The target is an acyl-CoA thioesterase from the Bacteroidota/Chlorobiota group.

Target sequence, possibly a single domain: MGVVYNGNYLSYFEIGRNELMRHLGLAYTEVEKSGLILPVIDAYVKYIKPAYYDDVLEINARLDETLSAKIQFIYTISCNNVIIAEGYTNHVFANAETMKPVRPPKMYVELLQKHLGKL

Starting minibinder, 64 residues: MESEEEKKEREESLKRLLELIEKLKAEGWDVTVYRDEKGNRYRAMVSDPDDPSAPIIIFLPKRQ

Every structure and every effect on binding here is a computed prediction, not a measurement.

Problem: Binder Ile57 packs against target Ile15, Glu19 and Ile59, and pairs backbones with the last. Would Ile57 to Leu help or hurt the predicted interaction?

Solution: Hurt. No reliable pose emerges, so the starting design remains the current lead. Isoleucine branches close to the backbone, which may suit this strand better than leucine's shape.

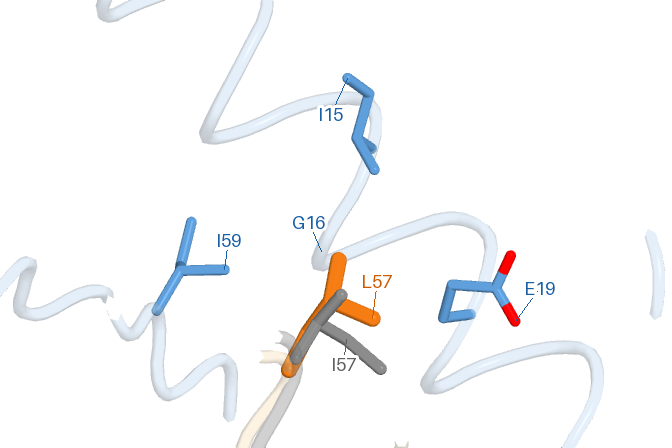
Ile57 to Leu, with the old side chain gray, the new one orange, and target Ile15, Glu19 and Ile59 blue. Only one of the repeated predictions is pictured each time, with dashes for its possible hydrogen bonds; a bond that most other predictions lack is treated as absent in the text.

Problem: Binder Arg63, in a loop, rests on target Tyr53. Is predicted binding weaker or stronger with Arg63 to Glu alongside Ile57 to Leu?

Solution: Weaker. The pose is again uncertain, and reversing the charge does not rescue the leucine mutation.

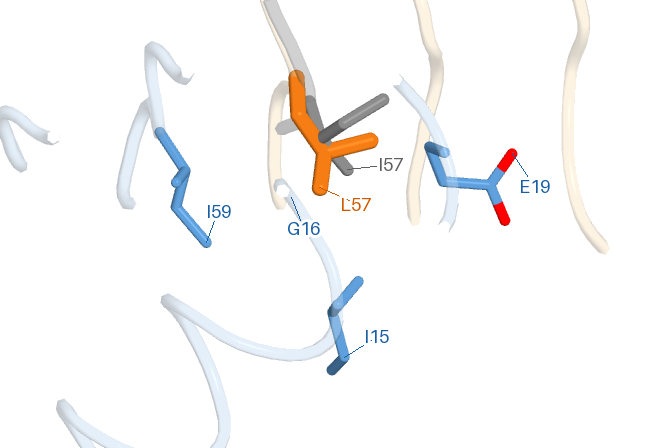
Ile57 to Leu beside target Ile15, Glu19 and Ile59.

Problem: Binder Ala54 grazes target Asn60, while the binder's loop residue Pro61 sits against target Val4, Tyr53 and Leu57. Is modelled binding better with Ala54 to Gly and Pro61 to Gly?

Solution: No, about the same, and neither is kept. Gly54's backbone hydrogen-bonds to target Asn60, and Gly61's to the backbone of target Asp54 and Asp55. These bonds may offset the lost packing.

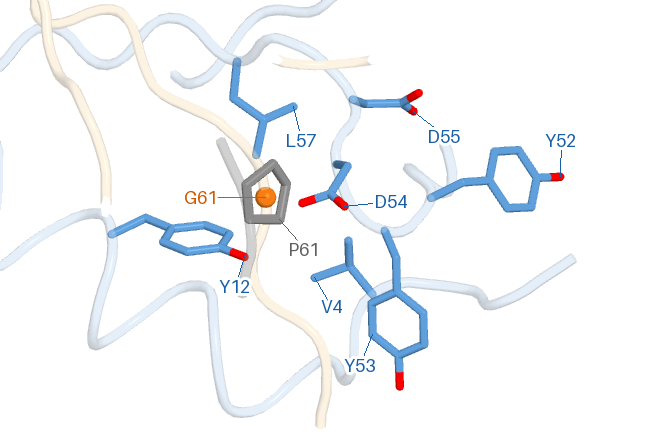
Pro61 to Gly near target Val4, Tyr53, Asp54, Asp55 and Leu57.

Problem: Binder Arg16 hydrogen-bonds to target Asp54's backbone, binder Glu37 brushes target Arg22, and binder Arg43 leans on target Ile15. Do Arg16 to Glu, Glu37 to Pro and Arg43 to Ile make the association less stable?

Solution: Yes, it is predicted to be far less stable, with no clear placement. Glutamate may be repelled by target Asp54 and Asp55, but the mutations cannot be separated.

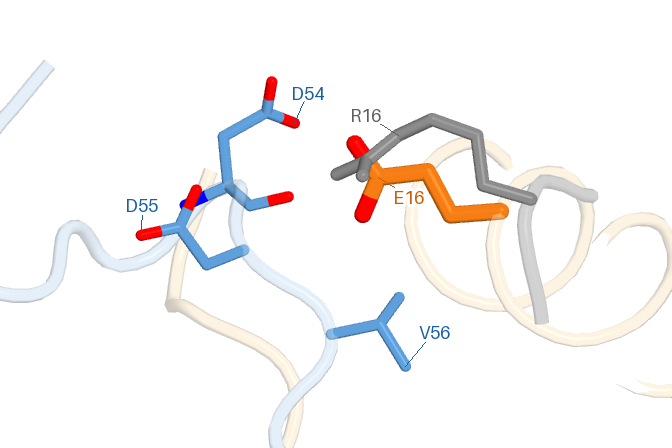
Arg16 to Glu, overlaid on the earlier pose, near target Asp54, Asp55 and Val56.

Problem: Ser13, on the binder's helix, hydrogen-bonds to target Asp54's backbone, and binder Ile56 contacts target Glu58. What would you expect Ser13 to Asn and Ile56 to Ala to do to binding?

Solution: Probably nothing, so the current lead stays. Asn13 finds no lasting partner, but Ala56 still reaches target Glu58, and binder Ile58 joins it, perhaps compensating.

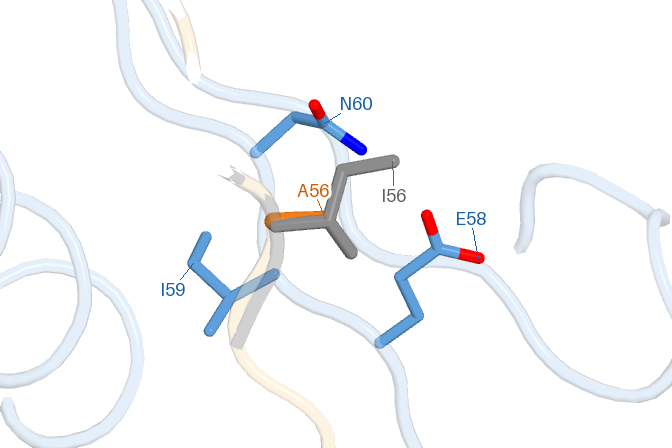
Ile56 to Ala beside target Glu58, Ile59 and Asn60.

Problem: Binder Ile56 rests on target Glu58, while binder Ile58 only skims target Val56, Leu57 and Glu58. What do you predict for target engagement with Ile56 to Ala and Ile58 to Ser?

Solution: Much weaker predicted engagement, without a dependable pose. Ala56 is tolerated in the previous candidate, so suspicion falls on Ser58 or the combination. Removing both isoleucines may destabilize the binder's strand.

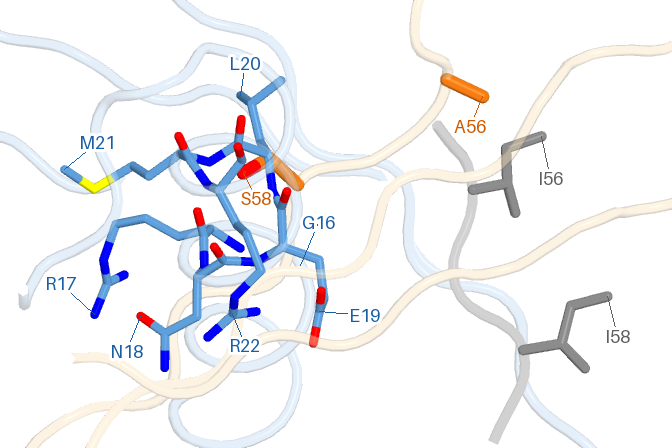
Ile58 to Ser and Ile56 to Ala, overlaid on the earlier pose, with target Gly16 through Arg22.

Problem: Binder Ser13 bonds to target Asp54's backbone, and binder Ile56 meets target Glu58. Would Ser13 to Arg and Ile56 to Thr help or hurt the modelled interaction?

Solution: Hurt, badly. The candidate cannot be placed reliably. Both positions have tolerated other residues, and the contacts do not explain the difference.

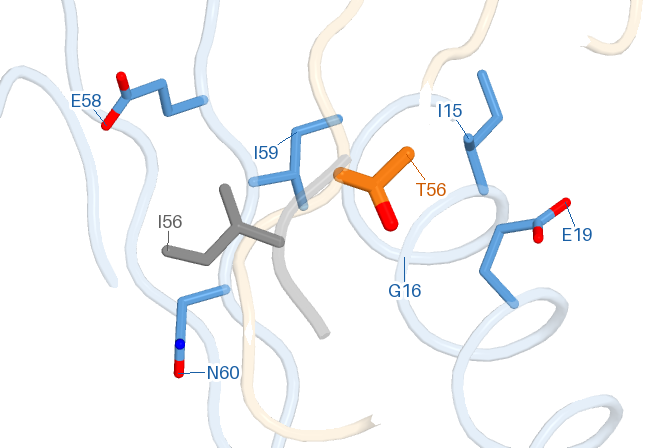
Ile56 to Thr with target Glu19, Glu58, Ile59 and Asn60.

Problem: Binder Pro61 nestles against target Val4, Tyr53 and Leu57. Is computed binding weaker or stronger with Pro61 to Ile?

Solution: Weaker, and the pose becomes uncertain. Since glycine is tolerated here, the loop may need a shape that proline and glycine allow but bulky isoleucine hinders.

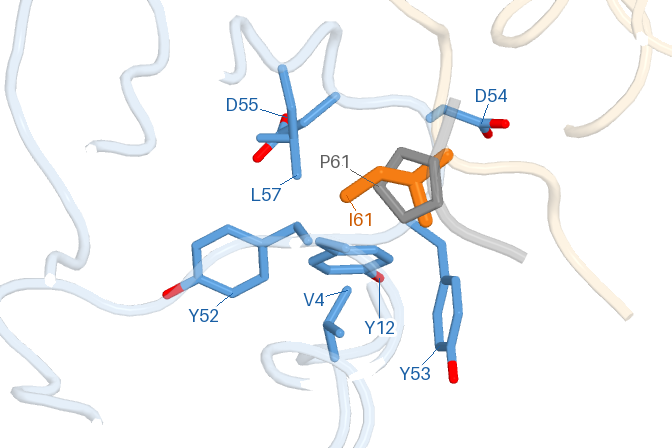
Pro61 to Ile near target Val4, Tyr53 and Leu57.

Problem: Pro55, in the binder's third strand, touches target His23. Is predicted binding better with Pro55 to Ile?

Solution: Yes, far better, and this becomes the current lead. Ile55 packs against Glu19, Leu20 and His23 on a target helix and forms a backbone hydrogen bond with target Ala61. Proline lacks a backbone NH, so isoleucine probably extends the strand pairing while covering more surface. Elsewhere, a few contacts disappear, but binder Arg41 and Asp51 gain salt bridges to target Asp54 and Arg62, respectively.

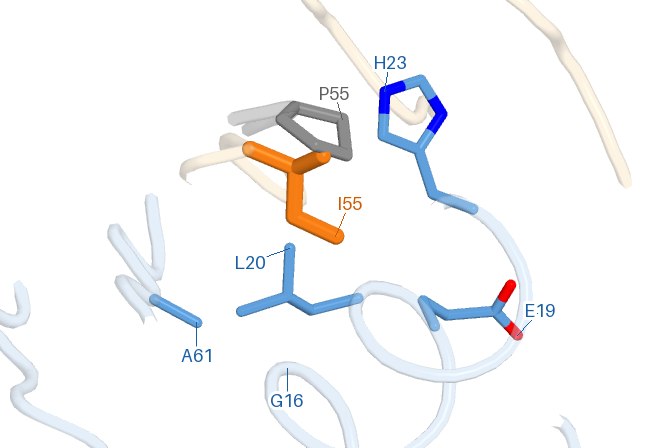
Pro55 to Ile with target Glu19, Leu20, His23 and Ala61.

Problem: Binder Phe59 lies against target Tyr12, Leu57 and Ile59, while binder Ser47 and Gln64 graze target His23 and Asn8, respectively. Do Ser47 to Tyr, Phe59 to Trp and Gln64 to Phe make the association less stable?

Solution: Yes, predicted stability falls sharply, and no convincing pose remains. Each mutation adds bulk, so crowding is plausible, though none can be singled out.

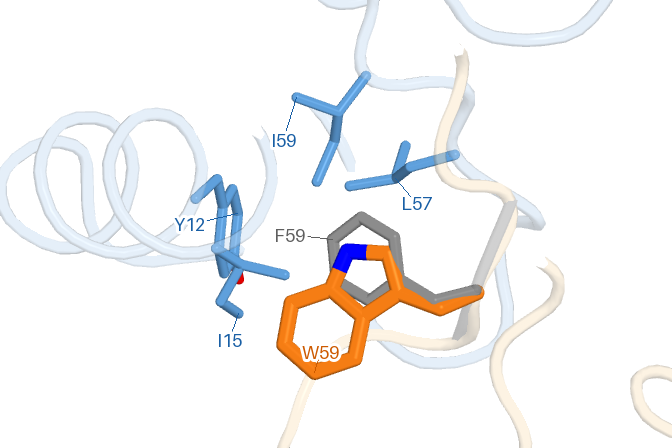
Phe59 to Trp among target Tyr12, Ile15, Leu57 and Ile59.

Problem: Met45, on the binder's second strand, now contacts target His23. What would you expect Met45 to Phe to do to binding?

Solution: Weaken it greatly, the prediction says. Phe45 settles on target Glu19, which binder Tyr34 no longer packs against, and binder Arg41 loses its salt bridge. A rigid ring may fit less well than flexible methionine, but other contacts are gained, so the explanation is incomplete.

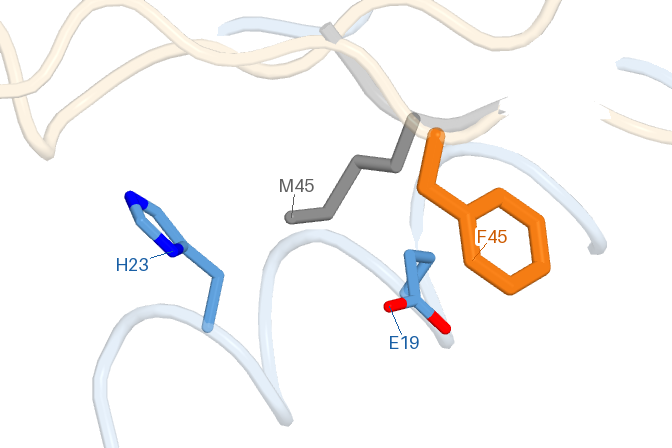
Met45 to Phe beside target Glu19 and His23.

Problem: Binder Ser47 hardly reaches target His23, and binder Phe59 presses on target Tyr12, Leu57 and Ile59. What do you predict for engagement with Ser47 to Thr and Phe59 to Met?

Solution: Stronger predicted engagement, and both join the current lead. Thr47 packs against target His23. Met59 contacts target Tyr12, Ile15 and Ile59 and keeps the backbone bond to target Leu57. The binder's Leu17 and Leu20 also reach target Val56 and Glu58, respectively. Threonine's extra methyl, methionine's flexibility or both may improve the fit.

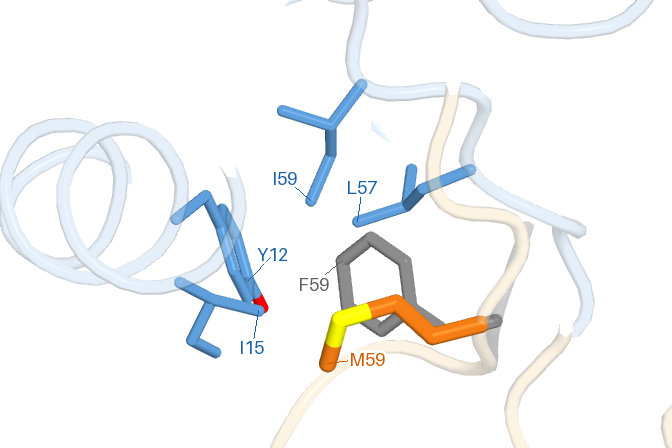
Phe59 to Met among target Tyr12, Ile15, Leu57 and Ile59.

Problem: On the binder's helix, Ser13 bonds to target Asp54's backbone and Leu17 touches target Val56. Would Ser13 to Thr and Leu17 to Ala help or hurt the predicted interaction?

Solution: Hurt. Ala17 still meets target Val56, but Thr13 only brushes the target loop, and binder Arg16 loses its bond to target Asp54. Together, the mutations may loosen the helix's seating.

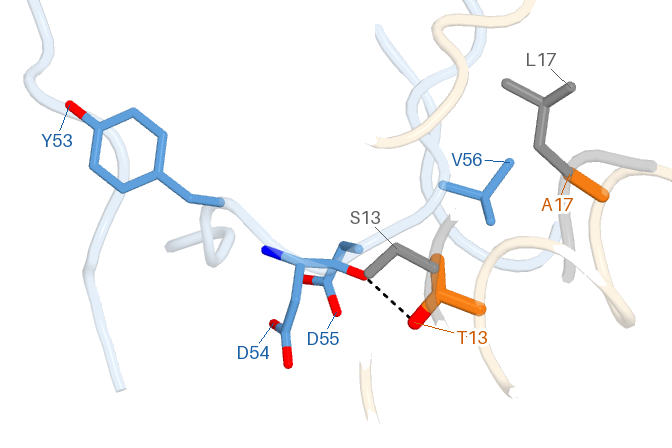
Ser13 to Thr and Leu17 to Ala near target Tyr53 through Val56.

Problem: Binder Arg16 reaches from the helix to hydrogen-bond with target Asp54's backbone. Is modelled binding weaker or stronger with Arg16 to Leu?

Solution: Much weaker. Leu16 makes no persistent target contact, and a new salt bridge from binder Arg63 to target Asp54 does not compensate. This acidic loop probably favors arginine's long, positively charged hydrogen-bond donor.

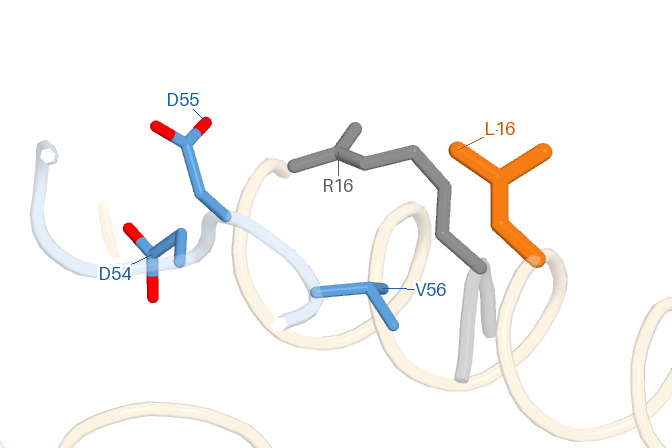
Arg16 to Leu beside target Asp54, Asp55 and Val56.

Problem: Binder Arg43, Pro52 and Leu60 rest on target Ile15, His115 and Val56, respectively. Is computed binding better with Arg43 to Gln, Pro52 to Ala and Leu60 to Lys?

Solution: No, far worse, with no trustworthy pose. Disturbing several packing sites at once may be the cause, but each mutation's share is unknown.

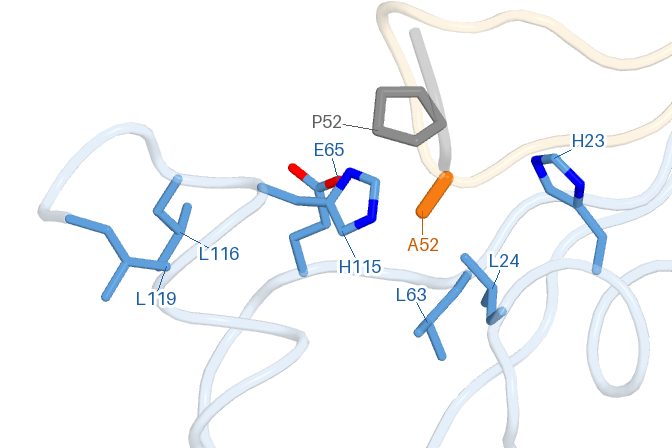
Pro52 to Ala near target His23, Leu24 and His115.

Problem: Binder Leu17 and Leu60 both touch target Val56, while binder Lys62 meets target Tyr12 through packing and a hydrogen bond from its own backbone. Do Leu17 to Lys, Leu60 to Met and Lys62 to Glu make the association less stable?

Solution: Yes, far less stable in the prediction. Lys17 keeps its contact, but Met60 and Glu62 lose their hold. Binder Met59 also leaves target Tyr12 and Ile15, and binder Arg16 loses its hydrogen bond, suggesting that the disruption spreads.

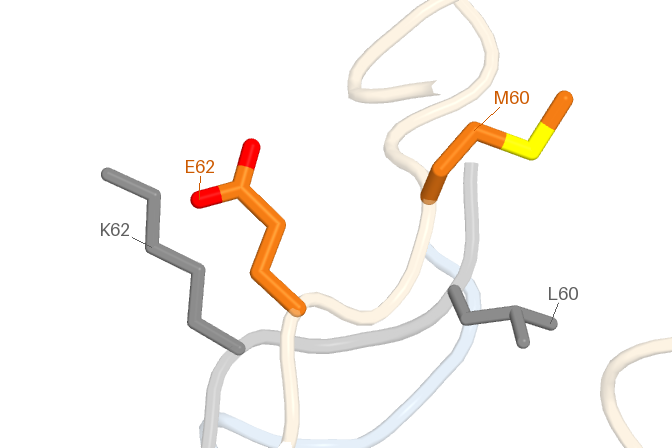
Lys62 to Glu and Leu60 to Met, with the old binder overlaid on the new pose and no target residue close enough to draw.

Problem: Binder Leu24 has no regular target partner, binder Ser53 hydrogen-bonds to target Arg62 and Leu63 and touches target Glu65, and binder Leu60 rests on target Val56. What would you expect Leu24 to Tyr, Ser53 to Gly and Leu60 to Pro to do to binding?

Solution: Strengthen it greatly, by prediction, and this candidate becomes the current lead. Tyr24 packs against target Glu58 and hydrogen-bonds to it, Gly53 keeps the backbone bond to target Leu63, and Pro60 just grazes target Asp55. Binder Glu9 and Glu12 now reach target Tyr53 and Asp54, respectively. Tyrosine may anchor the helix while glycine and proline reshape the loops, but no mutation earns the credit alone.

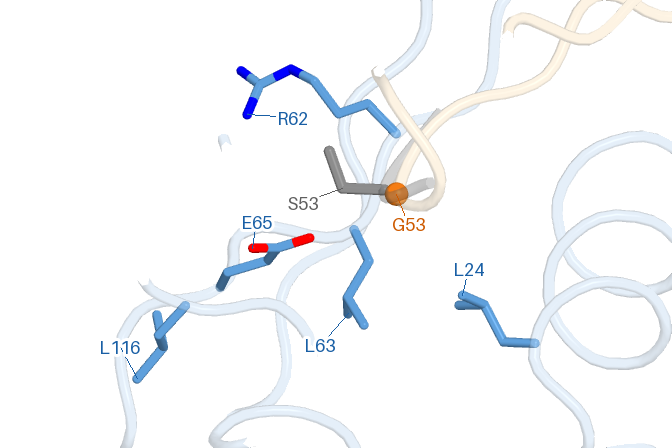
Ser53 to Gly near target Arg62, Leu63 and Glu65.

That candidate is the best overall, with far better predicted binding than the start. It carries Leu24 to Tyr, Ser47 to Thr, Ser53 to Gly, Pro55 to Ile, Phe59 to Met and Leu60 to Pro.

Final sequence: MESEEEKKEREESLKRLLELIEKYKAEGWDVTVYRDEKGNRYRAMVTDPDDPGAIIIIMPPKRQ

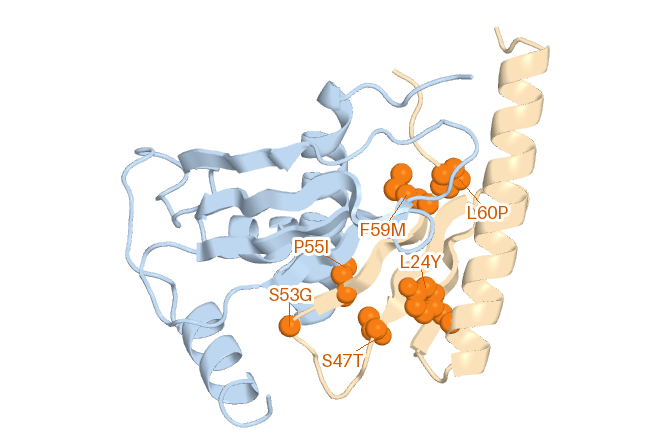
The final complex, with the target pale blue, the binder pale orange and side chains that differ from the start as orange spheres.

The predictions favor a binder strand that pairs with the target's backbone at Leu57, Ile59 and Ala61 and lays hydrophobic side chains against the neighboring target helix. Binder Ile55, Ile57 and Met59 do this job, with single mutations supporting both isoleucines. Nearby, the predictions favor flexible Met45 on the binder and, as part of a pair with Met59, compact Thr47 against target His23.

On the binder's helix, they favor positively charged Arg16, which ends up salt-bridged to target Asp55. Small, polar Ser13 and nonpolar Leu17 accompany it, while Tyr24 offers a ring and a hydroxyl to target Glu58, although these three are only changed in combinations. In the binder's tail, Pro61 and Lys62 cover target Tyr53 and Tyr12, respectively.

The binder residues the predictions disfavor most clearly are proline at 55, leucine at 16 or 57, phenylalanine at 45 and isoleucine at 61. They also argue against shrinking positions 56 and 58 together, or adding aromatic bulk at 47, 59 and 64 at once.